# Nanobody design against a GIY-YIG nuclease family protein

An arginine, second in a helical run of four positively charged residues, marks the binding site on this GIY-YIG nuclease family protein from an Omnitrophica bacterium. Structures and outcomes alike come from computed models of the complex, not from measurement.

Target sequence: MMWYVYLLRCGNGALYTGISIDVATRVQQHQAGKGSSYVRQHGAQDVVYSEPHRTKSEAMKRECEIKGWTRRKKLGLFGTRLVPSA

Starting nanobody: QVQLQESGGGLVQPGGSLRLSCAASGDTEGVKEVGWYRQAPGHQRELVAVKPNEKEKMYTESVKGRFTISRDNARKMVYLQMNSLKPEDTAVYYCNAIEPDPTHHGSSDKNYWGQGTQVTVSS

Co-folded model of the target and the binder:
């Protein structure tokens, strides 16, 4: 059973980091207001990145790591080279 | 509020070296990532080197093996050692510091920029 670490784009431009064994179902939960309060407040748009991990523990460690990154570094996961805004 | 001031730019011959310095002041405790960017006339500002955290460094391909980014937290300094300089390295170099959004969702990172220092590589 694979665990996925994913980045979900929100209506305010945020990149929400989460884990799930079924990202599509988790996004439906977010859209129905049954997930994170942050995503409920700002709206779930689309998943821009996901990566598989063999265990929940590995996915949780990776989730925690990604949450600590700058936006520039997160955007680098899916091939965007951005210069931070002034 | 973070203020950044670059220094160490100048005119140098091809093959020469320069060391850029960036002094940070103000409330630097939240700064996680530091970096150097450059902009040549008629070009967009581009990433040169970043330290996303205390352990990692990342460079644009054209400067790998020639440039080294470093950070001294005690002195609140960021450096760019530039060796084997080429004419195509000519640009204004900008120091950058990034404080991550406290929500950890990246919608409102705080980005700080210096005013830039000119590096000119010419014979």
């Amino acid at each position: 059973m694979m665990w996925y670490v994913y980045l979900l784009r929100c209506g305010n431009g945020a990149l929400y980091t989460g884990i799930s064994i079924d990202v599509a179902t988790r996004v439906q939960q977010h859209q129905a207001g049954k997930g994170s309060s942050y995503v409920r407040q700002h709206g779930a748009q689309d998943v821009v990145y996901s990566e598989p991990h063999r265990t929940k523990s590995e996915a949780m460690k990776r989730e925690c790591e990604i949450k600590g990154w700058t936006r520039r570094k997160k955007l680098g996961l899916f091939g965007t080279r951005l210069v931070p805004s002034a | 509020q973070v203020q950044l001031q670059e220094s160490g730019g100048g005119l140098v011959q091809p093959g020469g070296s320069l060391r850029l310095s960036c002094a940070a002041s103000g409330d630097t405790e939240g700064v996680k990532e530091v970096g150097w960017y450059r902009q040549a006339p008629g070009h967009q500002r581009e990433l040169v080197a970043v330290k996303p955290n205390e352990k990692e460094k990342m460079y644009t391909e054209s400067v790998k093996g020639r440039f080294t980014i470093s950070r001294d937290n005690a002195r609140k300094m960021v450096y760019l050692q530039m060796n084997s300089l080429k004419p195509e390295d000519t640009a204004v170099y900008y120091c950058n510091a990034i404080e991550p959004d406290p929500t950890h969702h990246g919608s409102s990172d705080k980005n700080y920029w210096g005013q830039g220092t000119q590096v000119t590589v010419s014979s």

Numbering is sequential along each chain, not by an antibody scheme. The binder's CDR1 and CDR2 face the target's Gly68 to Lys73, CDR3 reaches a strand at Ala14 to Tyr16, and the framework meets the tail around Pro84. Edits are always to the binder and are made on the incumbent, the best design so far.

## Design 1: His104Gly

His104Gly is predicted to strengthen the interaction, and becomes the incumbent. This CDR3 position loses its hydrogen bond and packing with the target's Lys67 but keeps its backbone hydrogen bond to Lys74. The binder's Pro100 now rests on Thr70, so the loop may settle better without the histidine.

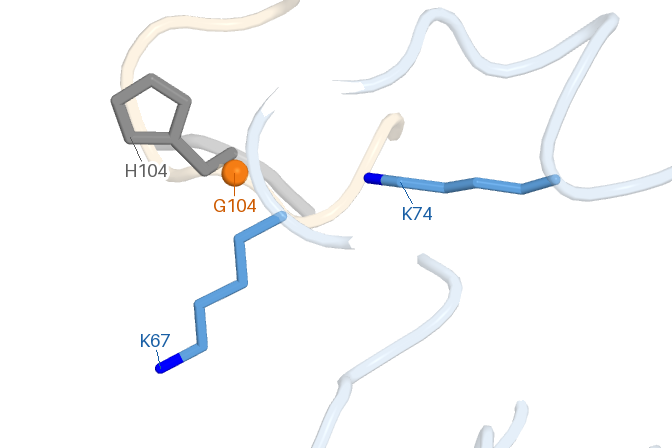
His104Gly beside the target's Lys67 and Lys74, with the old side chain gray, the new one orange and target residues blue. Throughout, dashed lines are the polar contacts of just the one model drawn; the text goes by what most predictions agree on, which may be fewer bonds.

## Design 2: His105Gly

All told, the His105Gly variant is expected to bind far more weakly. The backbone still pairs with the target's Leu15, but no ring remains to lie against Tyr16 and Tyr38. Neighboring CDR3 residues lose hydrogen bonds to Arg71 and Tyr38, suggesting that the histidine steadies the loop.

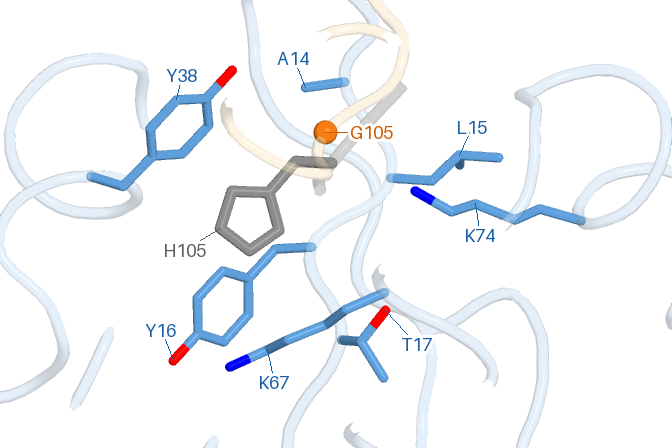
His105Gly near the target's Leu15, Tyr16 and Tyr38.

## Design 3: Pro52Glu

After Pro52Glu, the modelled binder holds on more loosely than the incumbent. This CDR2 position still touches the target's Lys73 and even adds a salt bridge to it. The contacts do not explain the loss; proline's rigidity may matter more than the charge pair.

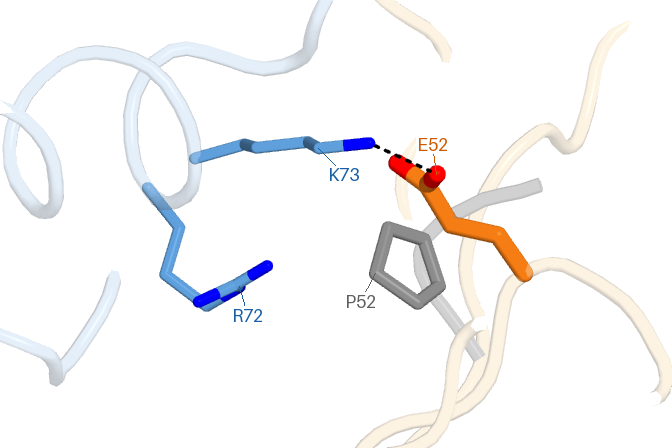
Pro52Glu with the target's Arg72 and Lys73.

## Design 4: Glu56Leu/Asn96Tyr/Thr103Gly/Asp109Tyr

Predicted binding by Glu56Leu/Asn96Tyr/Thr103Gly/Asp109Tyr falls far behind the incumbent's, and no reliable complex emerges. The edits remove a salt bridge to the target's Lys73, packing on Tyr38 and the aspartate that hydrogen-bonds to Arg71's backbone. Losing two acids beside a basic helix is plausibly costly, though no edit is isolated.

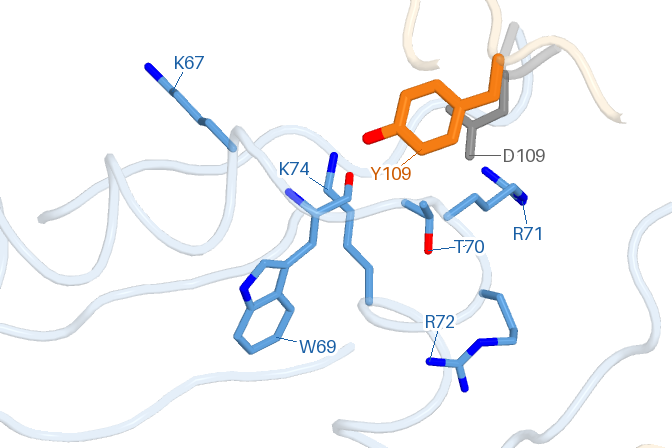
Asp109Tyr overlaid on the incumbent's pose, near the target's Thr70, Arg71 and Arg72.

## Design 5: Glu33Leu/Thr103Leu/Ser107Tyr/Asp109Pro

Glu33Leu/Thr103Leu/Ser107Tyr/Asp109Pro greatly weakens the computed interaction, leaving the binder's placement uncertain. In the incumbent, Glu33 of CDR1 hydrogen-bonds to the target's Thr70 and pairs with Arg72; leucine can do neither. The other edits replace CDR3 side chains that meet Ala14, Tyr38 and Arg71.

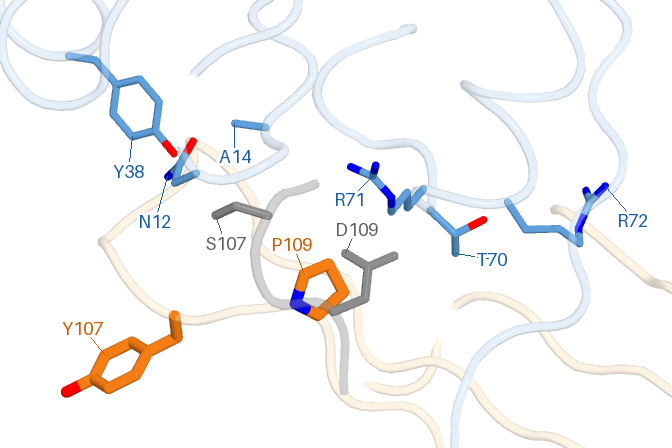
Asp109Pro and Ser107Tyr overlaid on the incumbent's pose, near the target's Ala14, Tyr38 and Arg71.

## Design 6: Pro52Phe

The Pro52Phe variant is predicted to bind much more weakly. Phenylalanine lies against the target's Lys73 as proline does, but contacts shift elsewhere: new ones form with Arg72 and Trp69, while those from the binder's Lys32, Arg45 and Asn111 are lost or reduced. A bulky ring probably disturbs the seating.

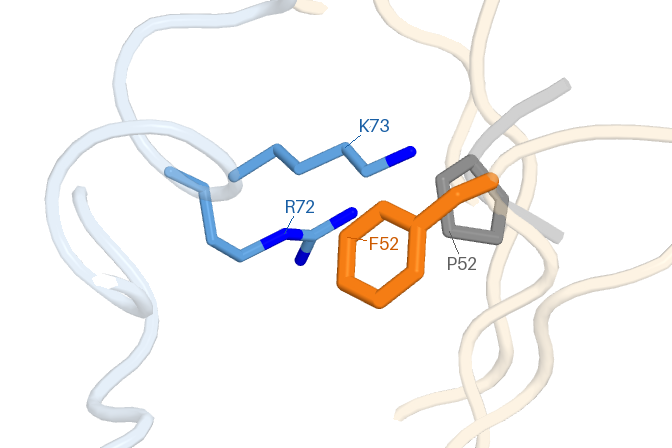
Pro52Phe with the target's Arg72 and Lys73.

## Design 7: His105Leu

With His105Leu, the binder's expected hold is looser than the incumbent's. Leucine keeps the backbone pairing with the target's Leu15 and the packing on Tyr16 and Tyr38, and costs less than glycine. Filling the space seems to help, with a flat, polar ring perhaps suiting the tyrosines best.

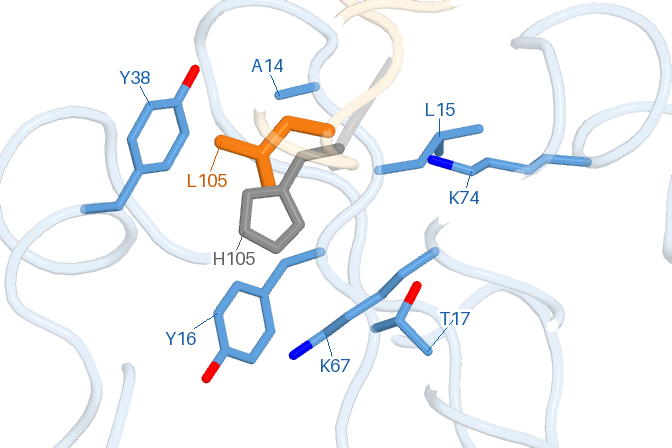
His105Leu near the target's Leu15, Tyr16 and Tyr38.

## Design 8: Glu33Asn

Modelled binding by Glu33Asn trails the incumbent's by a wide margin, with no dependable docking. Asparagine is shorter and neutral, so it cannot reproduce the salt bridge to the target's Arg72 and may not reach Thr70.

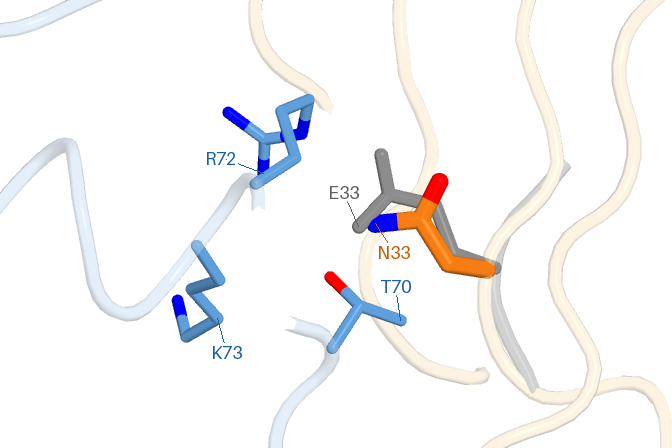
Glu33Asn overlaid on the incumbent's pose, beside the target's Thr70, Arg72 and Lys73.

## Design 9: Asn53Phe/Glu56Pro/Pro100Glu/Asp109Leu

Asn53Phe/Glu56Pro/Pro100Glu/Asp109Leu sharply weakens the predicted interaction, and the binder finds no convincing position. Asn53 only grazes the target's Lys73, but the other replaced residues supply a salt bridge to it, packing on Thr70 and a hydrogen bond to Arg71. Moving prolines may also reshape both loops.

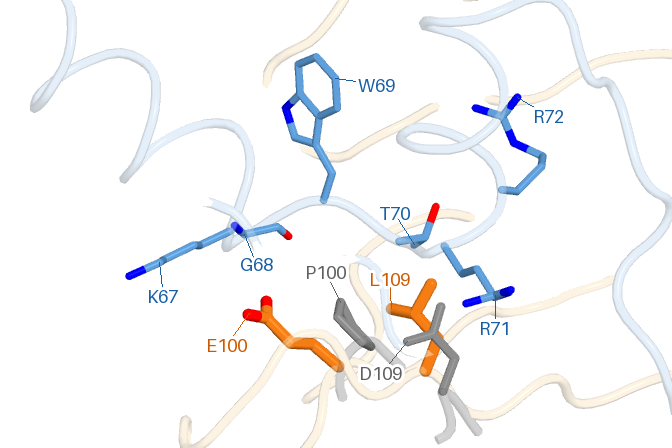
Asp109Leu and Pro100Glu overlaid on the incumbent's pose, near the target's Gly68, Thr70 and Arg71.

## Design 10: Val50Gln

Overall, the Val50Gln variant is computed to bind far more weakly, without a trustworthy complex. Val50 of CDR2 sits against the target's Arg72. A compact nonpolar group probably supports that long side chain, where glutamine could crowd it.

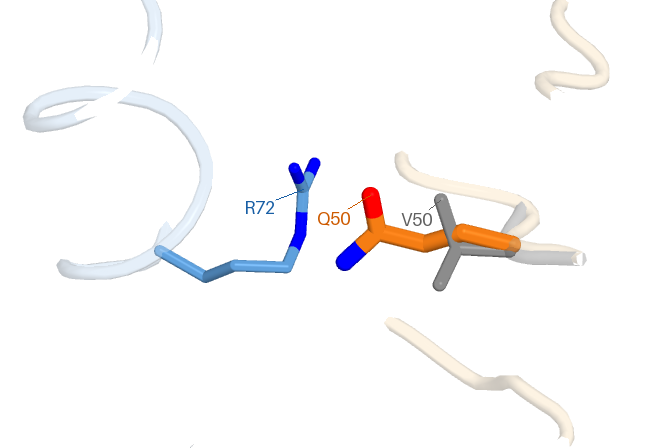
Val50Gln overlaid on the incumbent's pose, beside the target's Arg72.

## Design 11: Met58Glu/Ile98Ala/Gly104Gln/Ser107Val

After Met58Glu/Ile98Ala/Gly104Gln/Ser107Val, the binder is predicted to hold on more tightly, and this design becomes the incumbent. In CDR2, Glu58 trades methionine's contact with the target's Arg81 for salt bridges to Arg72 and Lys73. Gln104 restores packing on Lys67, and Val107 stays on Ala14 without serine's hydrogen bond to Tyr38. Ala98 gives up most of isoleucine's contact with Thr70 and Pro84. The charge pairs are an attractive explanation, but no edit can be credited alone.

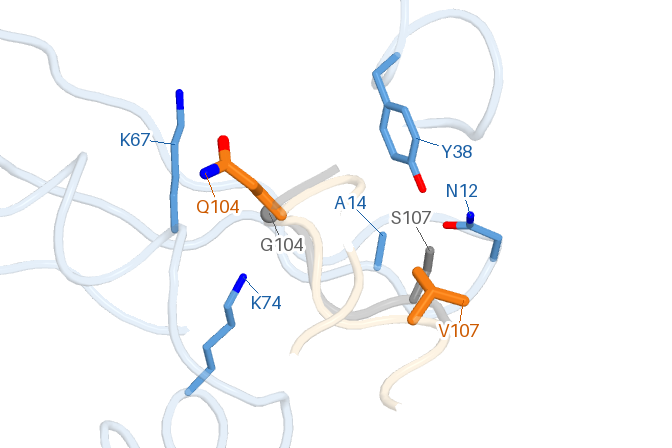
Gly104Gln and Ser107Val near the target's Ala14, Tyr38, Lys67 and Lys74.

## Design 12: Glu33Gln

Expected binding by Glu33Gln lags far behind the incumbent's, and the arrangement of the chains is unresolved. Glutamine has glutamate's length and can still form hydrogen bonds, which points to the charge facing the target's Arg72 as the missing ingredient.

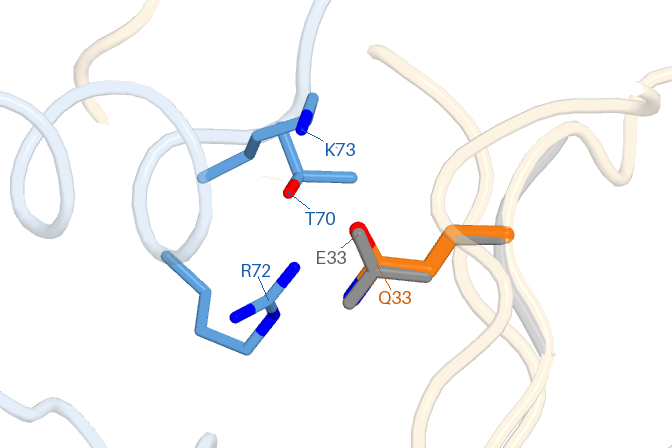
Glu33Gln overlaid on the incumbent's pose, beside the target's Thr70, Arg72 and Lys73.

## Design 13: Lys32Val/Glu33Leu/Glu58Leu/His105Gly

Lys32Val/Glu33Leu/Glu58Leu/His105Gly severely weakens the modelled interaction and yields no credible placement. It removes both acids paired with the target's Arg72, the lysine bonded to Gly68's backbone, and the ring against Tyr16 and Tyr38. His105Gly is already costly alone in design 2.

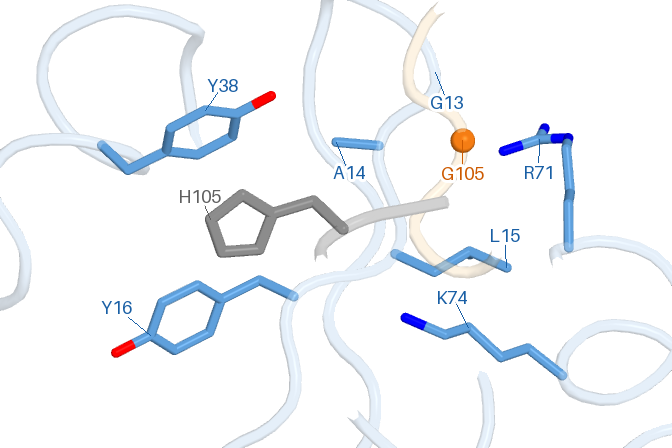
His105Gly overlaid on the incumbent's pose, near the target's Leu15, Tyr16 and Tyr38.

## Design 14: Lys32Leu/Val107Thr/Asp109Tyr/Asn111Leu

Taken together, Lys32Leu/Val107Thr/Asp109Tyr/Asn111Leu gives much weaker predicted binding and no reliable docking. The side chains bonded to the target's backbone at Gly68 and Arg71 are replaced, along with those touching Ala14 and Pro84. Every Asp109 replacement fares badly, though always alongside other edits.

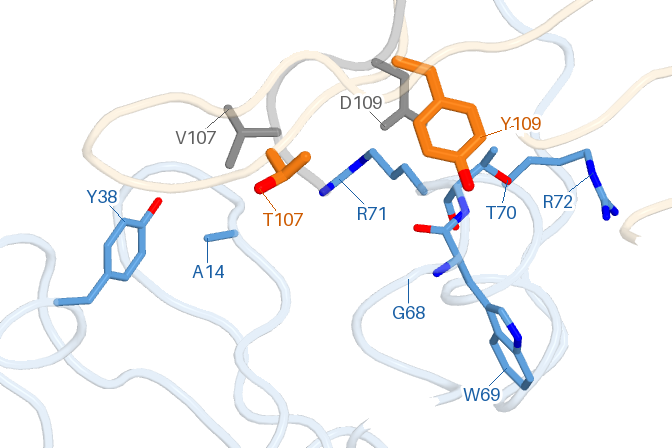
Val107Thr and Asp109Tyr overlaid on the incumbent's pose, near the target's Ala14, Thr70 and Arg71.

## Design 15: Glu33Asp/Glu56Gln/Glu58Trp/Asn111Ile

After Glu33Asp/Glu56Gln/Glu58Trp/Asn111Ile, the computed hold is far looser and the binder shifts. Asp33 keeps the hydrogen bond to the target's Thr70 and the salt bridge to Arg72, but no longer packs on that arginine. The CDR2 salt bridges vanish, and Ile111 leaves Pro84. An acid at 33 appears insufficient by itself.

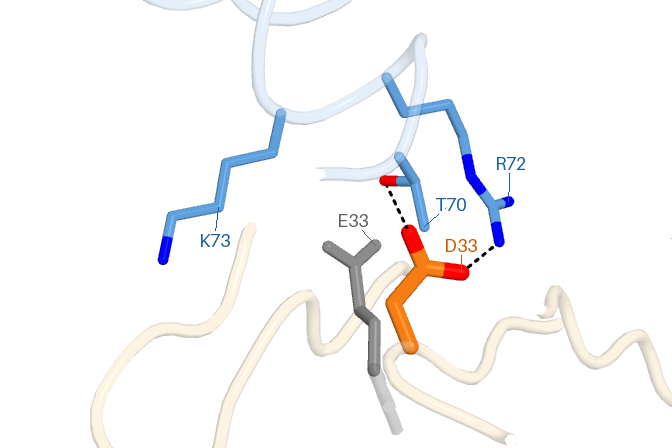
Glu33Asp with the target's Thr70, Arg72 and Lys73.

## Design 16: Gly106Val

Predicted binding by Gly106Val falls well short of the incumbent's. This CDR3 position loses its backbone hydrogen bond to the target's Arg71, and valine only brushes Ala14. The adjacent His105 also stops pairing with Leu15, suggesting that the loop needs a shape glycine readily allows.

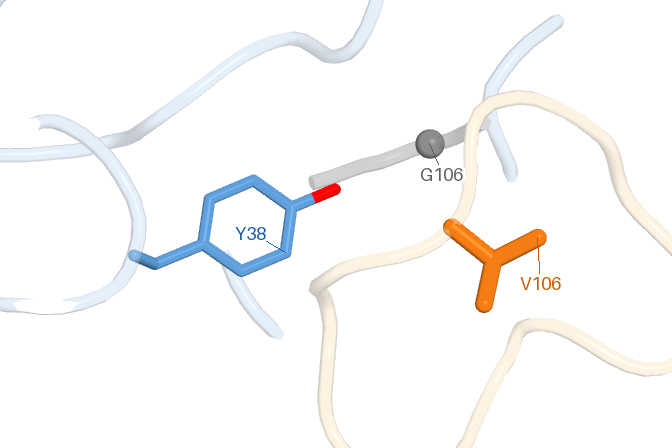
Gly106Val near the target's Tyr38, with the earlier binder overlaid on the new pose.

## Design 17: Lys32Gln/Glu56Tyr/Glu58Gln/His105Leu

Lys32Gln/Glu56Tyr/Glu58Gln/His105Leu is expected to weaken the interaction greatly, and no convincing complex forms. It neutralizes both CDR2 acids facing the target's Lys73, changes the residue at Gly68 and repeats the unfavorable leucine of design 7. Their separate costs are unknown.

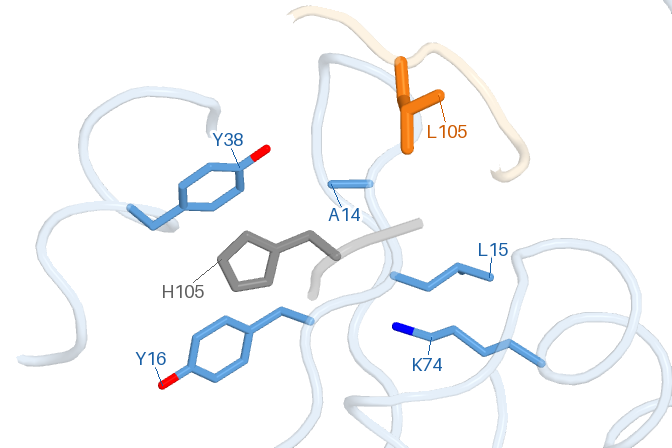
His105Leu overlaid on the incumbent's pose, near the target's Leu15, Tyr16 and Tyr38.

## What this target wants

Design 11 is the best overall, with a confidently modelled interface and far stronger predicted binding than the start. Relative to the start, it carries Met58Glu/Ile98Ala/His104Gln/Ser107Val.

Final sequence: QVQLQESGGGLVQPGGSLRLSCAASGDTEGVKEVGWYRQAPGHQRELVAVKPNEKEKEYTESVKGRFTISRDNARKMVYLQMNSLKPEDTAVYYCNAAEPDPTQHGVSDKNYWGQGTQVTVSS

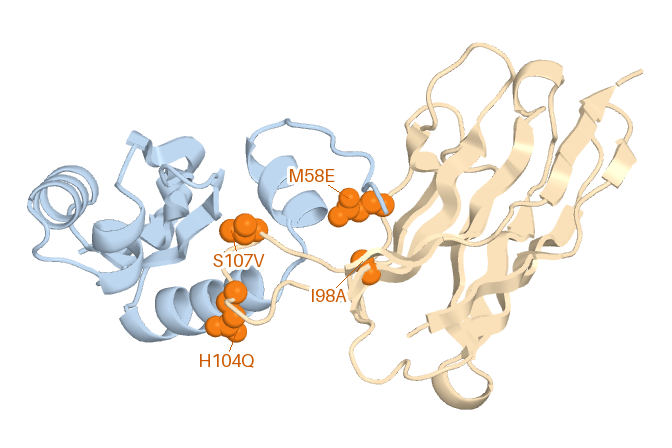
The final complex, with the target pale blue, the binder pale orange and side chains that differ from the start as orange spheres.

The predictions favor acids facing the target's Arg72 and Lys73, supported by compact side chains. The binder's Glu33 has the clearest case, as even glutamine cannot replace it. Val50 and Pro52 provide the close packing. Glu56, Glu58, Lys32 and Asp109 look worth keeping, though their evidence comes only from combined edits.

In CDR3, the predictions favor His105 against the target's Tyr16 and Tyr38, followed by Gly106, preserving backbone bonds to Leu15 and Arg71. Position 104 accepts glycine or glutamine, while the framework's Tyr37, Arg45 and Trp113, never varied, cover the target's tail. The changes to avoid are neutralizing Glu33, putting larger side chains at 50, 52 or 106, and removing the ring at 105. An extra salt bridge is no guarantee of gain, as Pro52Glu shows.